# A minibinder against a Bacteroidota FMN reductase-like domain

The target was an NADPH-dependent FMN reductase-like domain-containing protein from Bacteroidota. Its binding site combined short helical stretches with neighbouring loops. All structures and binding outcomes here came from computation, and none was measured.

Target sequence: MAIIRKKIIAVSGSLRSNSVNELLLSYLAEHYQESLDIQLYNRIAELPHFNPDLDTENLPVSVREFREAIEAADGIIICTPEYVFSLPGVLKNALEWTVSTTIFSGKPVALIVASGQGEKAYEALILIMNTLGARIGEHAKLLISGARSKINRQGNIPDEFTAKELDTLIQSLLETIKDKPPVLNLV

Starting binder, 94 residues: SGELEAELEAAVAERMRLADSVPEKYRPRMRKLVEAFRVNLRRQAAEVADPAEKKRMMRENLSLRHELHTGYVAWLRERGEREAAEEASGGDSQ

This is the structural model for those sequences.
């Protein structure tokens, strides 16, 4: 089929194998594979600690590749647990490397926090991504509390409400991707 | 609405003036970031229907992003000063 699917880069904030967050992203990649090309980005641990002195022509290769992956994508999904009342350090570090760029400016983004509680990480992630200028639809933000009981070890989502919320989030992300930002009028 | 538009354009104008204060080689990057700020905040404000919420959101973002912008300007000025000092001292033996 020559139909080109929208390319989505999916970033997990968890480095653990078979984390709830990784299982969620794999579920989305499989479940929507006919309409979306969702590619899991699992290399954020390769990023050095953020250091603005390194933001030069000699930018670390891992940072350059990360920025290029985000820039080239039609949309981004971030799916993260809450660690110690905030984002995991590795995810926060990845986002710090993007502050000096416009790669998230106007970028369609969906946000998932899947954790035991997750409320503080949820609020922080929304603040950060809005500040970076991401386009986040009203229904493209989802907090999944008690996530272990809602995603089984096989990566299925037996909780019908959670599956519906994820579908709503994907449809909201798709709407944002298809809705080009308005062109600025010159005075 | 007209008051908020004027506040945004005043903030943009101030940030563009600050962008001219960084070393010349960094000015295109700074101008690109300021323009992105303008476009993003206008889009985000347009998506908020309640006027009171729109006003609060705009002013919070203007304040927050002002702090980020001025910090980045200071950092680029310091970096440019270091680079100029290194260039003025000439190259040491390799």
């Amino acid at each position: 089929m020559a139909i080109i699917r929208k390319k989505i880069i999916a970033v997990s904030g968890s480095l653990r194998s078979n984390s709830v967050n990784e299982l969620l992203l794999s579920y989305l990649a499989e479940h929507y594979q006919e309409s979306l090309d969702i590619q899991l980005y699992n290399r954020i641990a390769e990023l050095p600690h953020f250091n603005p002195d390194l933001d030069t022509e000699n930018l670390p290769v891992s940072v350059r590749e990360f920025r290029e992956a985000i820039e080239a994508a039609d949309g981004i999904i971030i799916c993260t647990p809450e660690y110690v009342f905030s984002l995991p350090g590795v995810l926060k570090n990845a986002l710090e490397w993007t502050v000096s760029t416009t790669i998230f400016s106007g970028k369609p983004v969906a946000l998932i926090v899947a954790s035991g509680q997750g409320e503080k990480a949820y609020e922080a992630l929304i603040l950060i991504m809005n500040t970076l200028g991401a386009r986040i639809g009203e229904h493209a933000k989802l907090l999944i509390s008690g996530a272990r009981s809602k995603i089984n070890r096989q990566g299925n989502i037996p909780d019908e409400f959670t599956a519906k919320e994820l579908d709503t989030l994907i449809q909201s992300l798709l709407e944002t991707i298809k809705d080009k930002p308005p062109v600025l009028n010159l005075v | 609405s007209g008051e908020l538009e004027a506040e945004l354009e005043a903030a943009v104008a101030e940030r563009m003036r600050l962008a001219d204060s960084v070393p010349e080689k960094y000015r295109p990057r700074m101008r690109k970031l300021v323009e992105a700020f303008r476009v993003n905040l206008r889009r985000q404000a347009a998506e908020v229907a309640d006027p009171a919420e729109k006003k609060r959101m705009m002013r919070e973002n203007l304040s927050l992003r002002h702090e980020l912008h001025t910090g980045y300007v200071a950092w680029l000025r310091e970096r440019g000063e270091r680079e100029a000092a290194e260039e003025a001292s000439g190259g040491d033996s390799q």

In the starting model, binder helix 2 lay along target S100–S105, G133–R135 and L184, while helix 3 reached target P52–T56, S100, N130 and T131. Each candidate carried mutations in the binder and was compared with the reference, the best design up to that point.

## Helix 2 and the loops at target S105 and G133

Change: N40K + Y72F. Predicted effect on the binder's hold on the target: much looser. N40 had hydrogen-bonded to target S105 and rested on G133, while Y72 had lain against target S100. The candidate had no reliable pose, but a long, positive lysine may have fitted poorly where a short side chain met the serine.

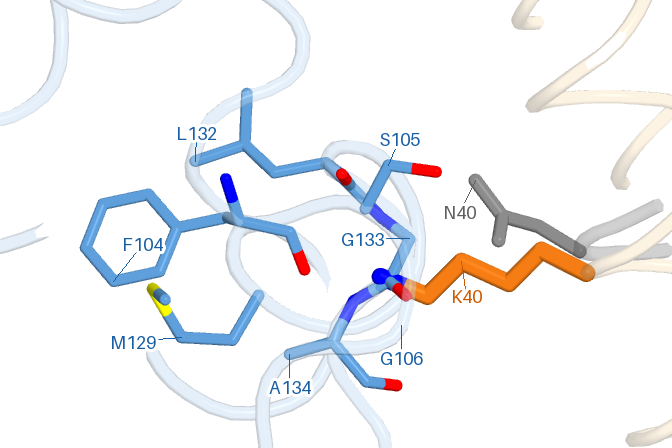
N40K, overlaid on the reference pose near target S105 and G133, with the old side chain gray, the new one orange and target residues blue. Each close-up shows one of several predicted models, with close polar atoms joined by dashes; a bond that most other predictions lack is treated as absent in the text.

Under E35F + A36Q + Y72H, predicted binding was far worse. E35 had only grazed target L184, and A36 target T102 and S105. Both became larger, while the ring facing target S100 became smaller and more polar. The model could not place this candidate with confidence, leaving the cause open.

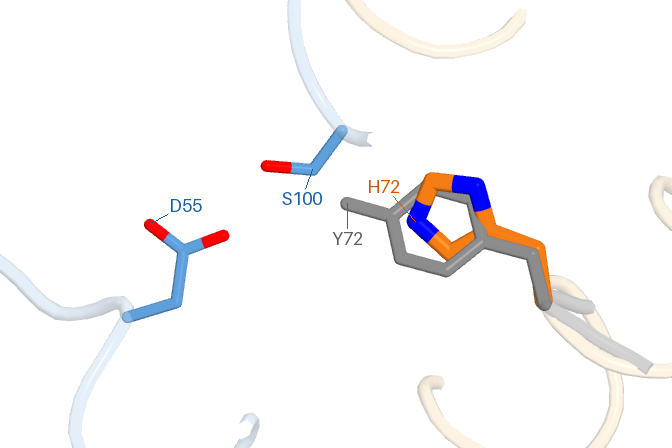
Y72H, overlaid on the reference pose beside target D55 and S100.

As for Q44D + Y72F, the binder was predicted to bind far worse, again without a dependable pose. Q44 had hydrogen-bonded to the backbone of target N130. Aspartate is shorter and cannot donate such a bond, though the loss of the Y72 hydroxyl could also have mattered.

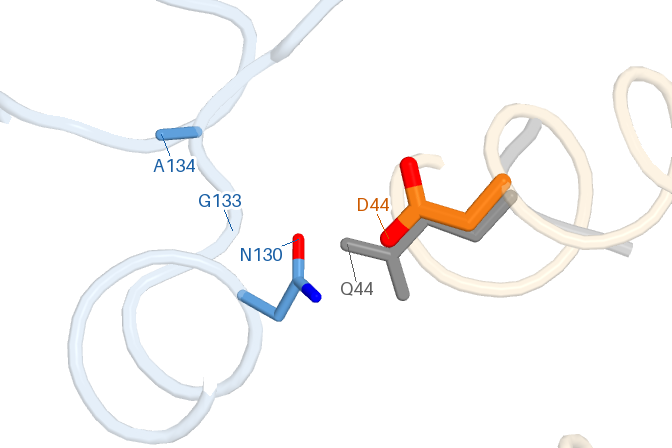
Q44D, overlaid on the reference pose near target N130, G133 and A134.

Change: A36Y + R43S + R65M + Y72N. Predicted effect on the hold: much looser. R43 and R65 had hydrogen-bonded to the backbone of target G133 and N130, respectively. The candidate gave up both arginines and the ring on target S100 while adding bulk at 36, and no trustworthy pose emerged.

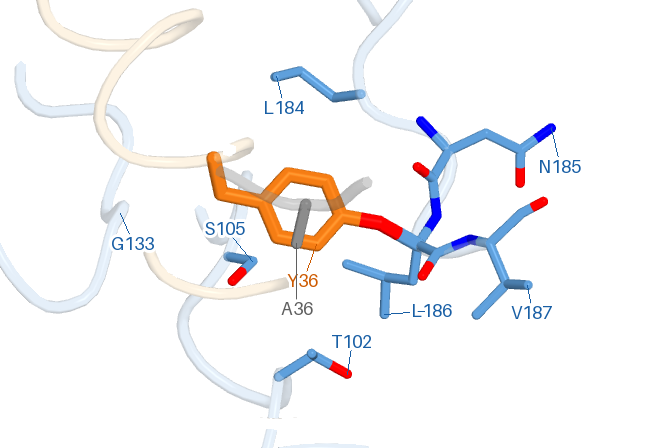
A36Y near target T102, S105 and L184–V187.

Under N40D + N61V + R65F, predicted binding was far better, and this became the reference. D40 kept the hydrogen bond to target S105 and now packed against it as well as G133. V61 brushed target L127, N130 and T131, where N61 had made no steady contact. F65 lost the arginine's backbone bond and only skimmed target T131.

Elsewhere, binder Q44 settled against target N130, E60 against L127, and Y72 gained a hydrogen bond to target D55. A carboxylate is a good acceptor for a serine hydroxyl, and nonpolar side chains plausibly suited the surface around L127 and T131, but the contributions could not be separated.

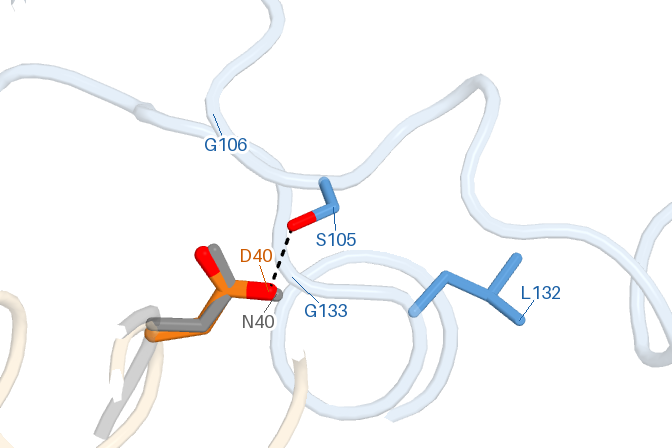
N40D beside target S105, G106 and G133.

As for R15F + Q44N + W75E + E81A, the binder was predicted to bind better, and the reference moved to this candidate. N44 kept the backbone bond to target A134 but lost the glutamine's contacts with N130. E75 still lay on target P52, but faced the like charge of D53, to which W75 had hydrogen-bonded. Positions 15 and 81 made no steady contact, and the new E60 and Y72 interactions lapsed. The contacts did not explain the gain.

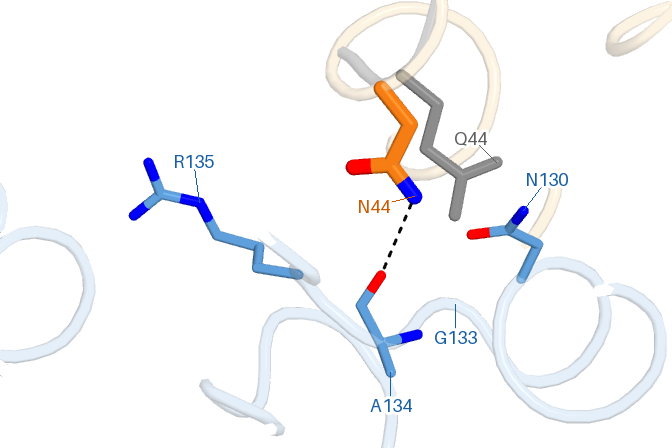
Q44N beside target N130, G133, A134 and R135.

Change: A36H + D40V. Predicted effect on the hold: much looser, with no credible pose. Valine could not replace the hydrogen bond from D40 to target S105, and histidine may have crowded the spot where A36 sat close to target T102 and S105.

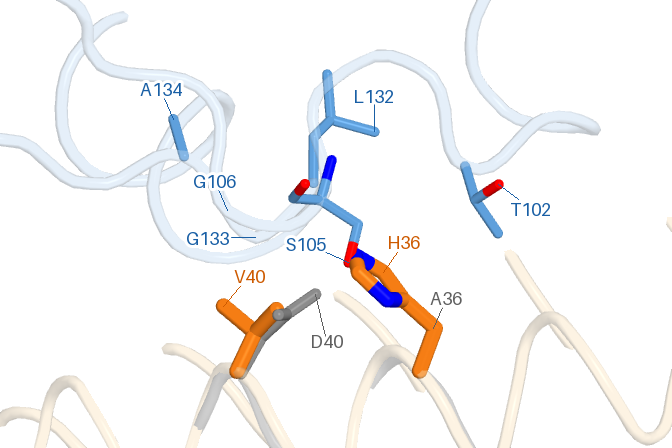
D40V and A36H, overlaid on the reference pose near target T102, S105 and G133.

## Helix 3 and the surfaces at target P52 and T131

Under R29F + V61L + Y72S + R79T, predicted binding was far worse, and the placement was uncertain. R29 had hydrogen-bonded to the backbone of target S100, and R79 to that of P52 and D55. V61 had packed against target N130 and T131, and Y72 against S100. Losing long hydrogen-bond donors and an aromatic ring together probably removed too much support.

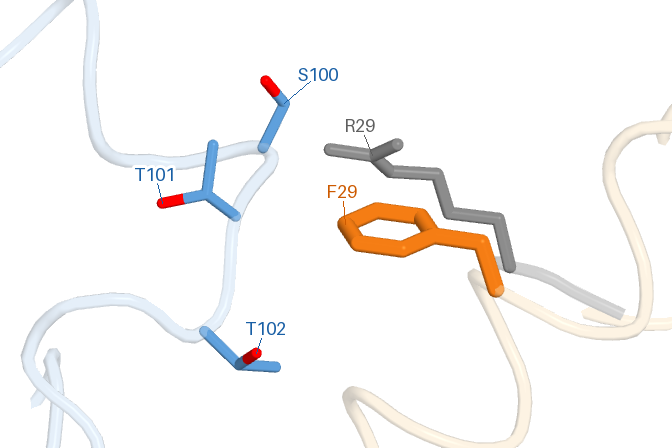
R29F, overlaid on the reference pose near target S100, T101 and T102.

As for D40N + E53K + F65R, the binder was predicted to bind far worse. N40 still bonded to target S105 and even added a backbone bond to G106. R65 lay on target T131 as F65 had, and binder position 53 stayed out of contact. The contacts gave no reason for the loss, although all three mutations made the binder more positive.

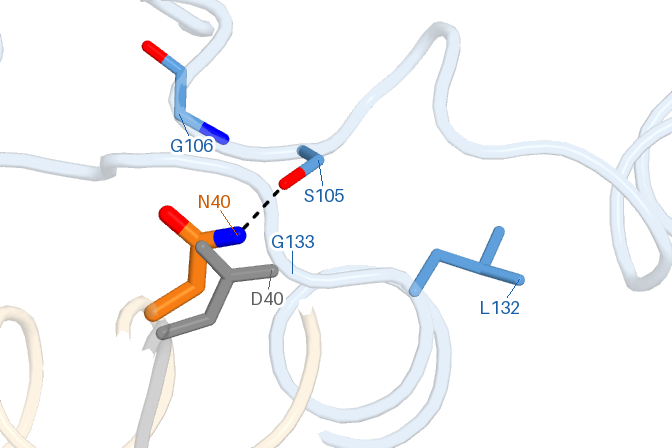
D40N beside target S105, G106 and G133.

Change: K32L + L64E + L68M. Predicted effect on the hold: much looser. L64 had covered target L127 and T131, whereas K32 and L68 had only brushed target T102 and T131, respectively. No reliable pose remained. A charge against that largely nonpolar patch was a plausible cause.

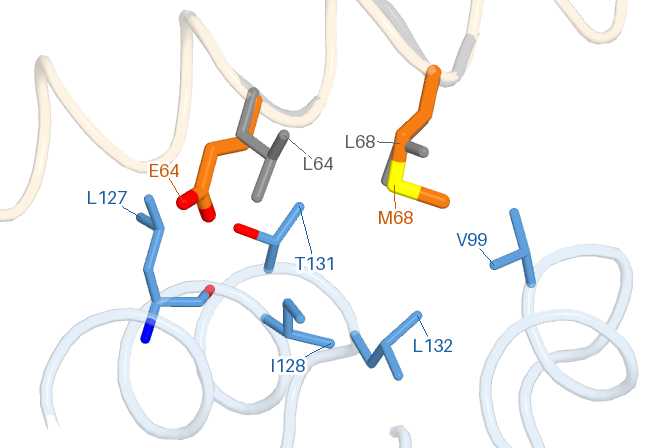
L64E and L68M, overlaid on the reference pose near target L127, I128 and T131.

Under S63A + H66D, predicted binding was better, and both mutations entered the reference. Neither position touched the target steadily before or after, so contacts offered no explanation. Alanine's preference for helices or the added negative charge may have helped indirectly.

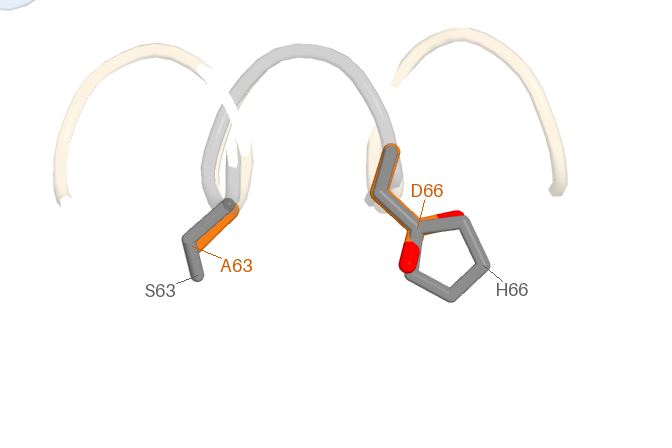
S63A and H66D, with no target residue near enough to be drawn.

As for E35A + N44Q + V61Q + E75R, the binder was predicted to bind far worse and had no convincing pose. E35 had rested on target L186, N44 had bonded to the A134 backbone, and V61 had packed on N130 and T131. Arginine at 75 might have complemented target D53 better than glutamate, but any such benefit was hidden in this combination.

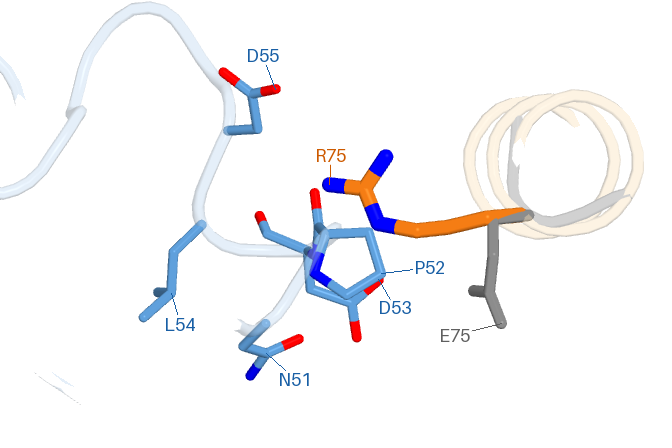
E75R, overlaid on the reference pose near target P52, D53 and D55.

## Across both helices, from target S100 to T131

Change: D40T + L64Y + Y72H + R79W. Predicted effect on the hold: much looser. In the reference, D40 bonded to target S105, Y72 once more to D55, and R79 to the P52 backbone. All three were replaced, and a bulky tyrosine took the leucine's place over target L127 and T131. With no dependable pose, no single mutation could be blamed.

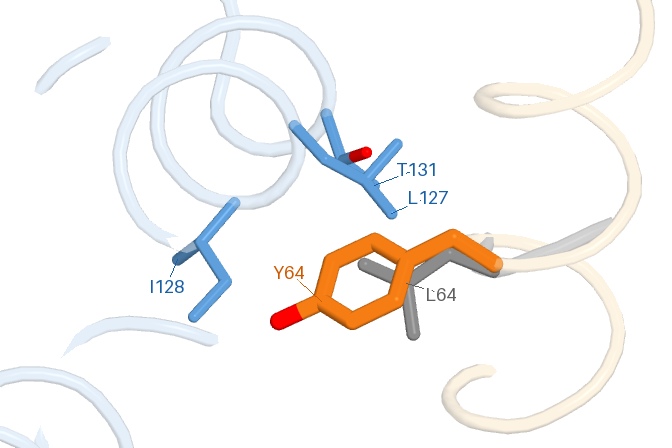
L64Y, overlaid on the reference pose near target L127, I128 and T131.

Under L33V + E35A + N44Q + L64H, predicted binding was far worse. V33 still met target S100 and T101, and H64 still met L127 and T131. A35 lost the contact with target L186, while Q44 regained those with N130. Elsewhere, binder A36 and E60 gained packing, but R29 approached the like charge of target R67. Smaller or more polar side chains may have filled the same places less well.

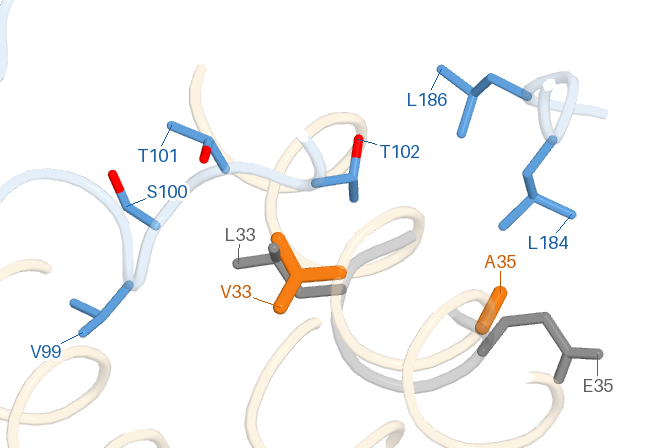
L33V and E35A near target S100, T101, L184 and L186.

As for D40N + S89E, the binder was predicted to bind far worse. N40 made the same contacts with target S105 and G133 as D40, and position 89 had no steady contact either way. This second loss with asparagine suggested that the carboxylate itself mattered, especially as the binder's net charge was unchanged here. An indirect effect of S89E could not be excluded.

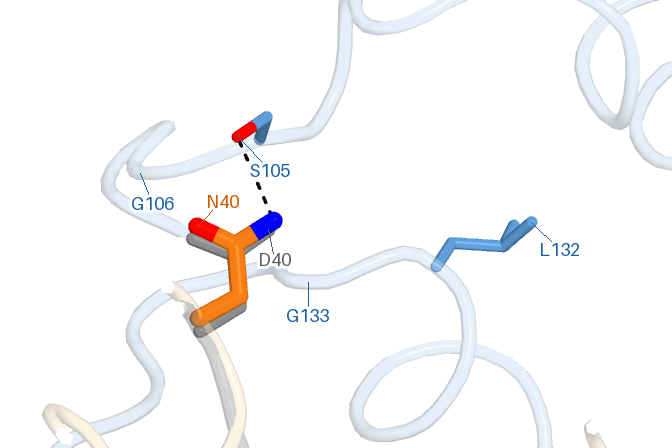
D40N near target S105, G106, L132 and G133.

Change: A36L + L64F. Predicted effect on the hold: looser, so the reference stood. L36 packed on target T102, which alanine had only grazed, and F64 reached target I128 in addition to L127 and T131. Wider contact brought no benefit, perhaps because the larger side chains kept the helices from seating as well.

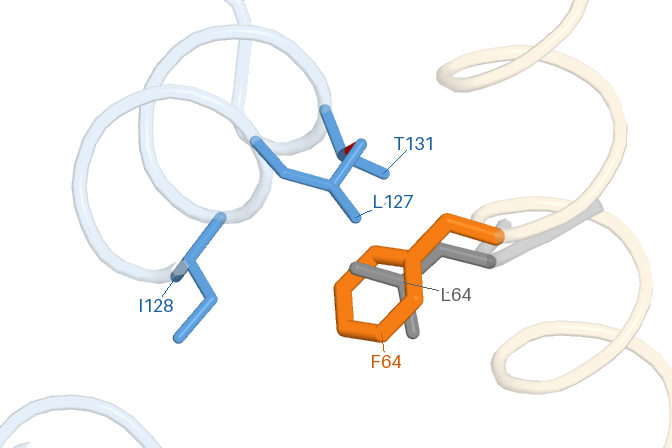
L64F beside target L127, I128 and T131.

## The interface as a whole

The best design carried R15F + N40D + Q44N + N61V + S63A + R65F + H66D + W75E + E81A. Its modelled interface was confident, and it was predicted to bind far better than the starting binder.

Final binder: SGELEAELEAAVAEFMRLADSVPEKYRPRMRKLVEAFRVDLRRNAAEVADPAEKKRMMREVLALFDELHTGYVAELRERGAREAAEEASGGDSQ

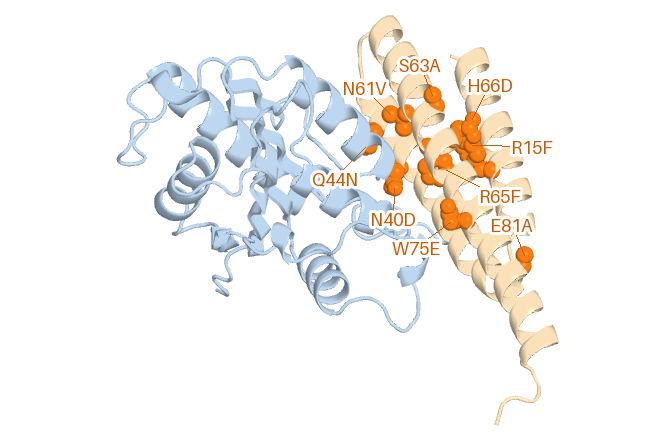
The final complex, with the target pale blue, the binder pale orange and side chains that differ from the start as orange spheres.

Mutations always came in groups, so preferences at single positions remained inferences. On helix 2, the predictions favored aspartate at 40 against target S105 and G133, with R43 and N44 bonding to the backbone of target G133 and A134. Binder L33 covered target S100 and T101, while E35 and V39 rested on target L186 and L184.

On helix 3, they favored nonpolar V61, L64 and F65 around target L127, N130 and T131, and tyrosine at 72 between target S100 and D55. Binder E75 and R79 met target P52, and R82 formed a salt bridge with target D53.

The predictions argued against enlarging A36 or replacing D40, L64 or Y72, since every candidate that did so fared worse. They also favored complementary chemistry over sheer contact: extra packing or an added hydrogen bond did not reliably improve predicted binding.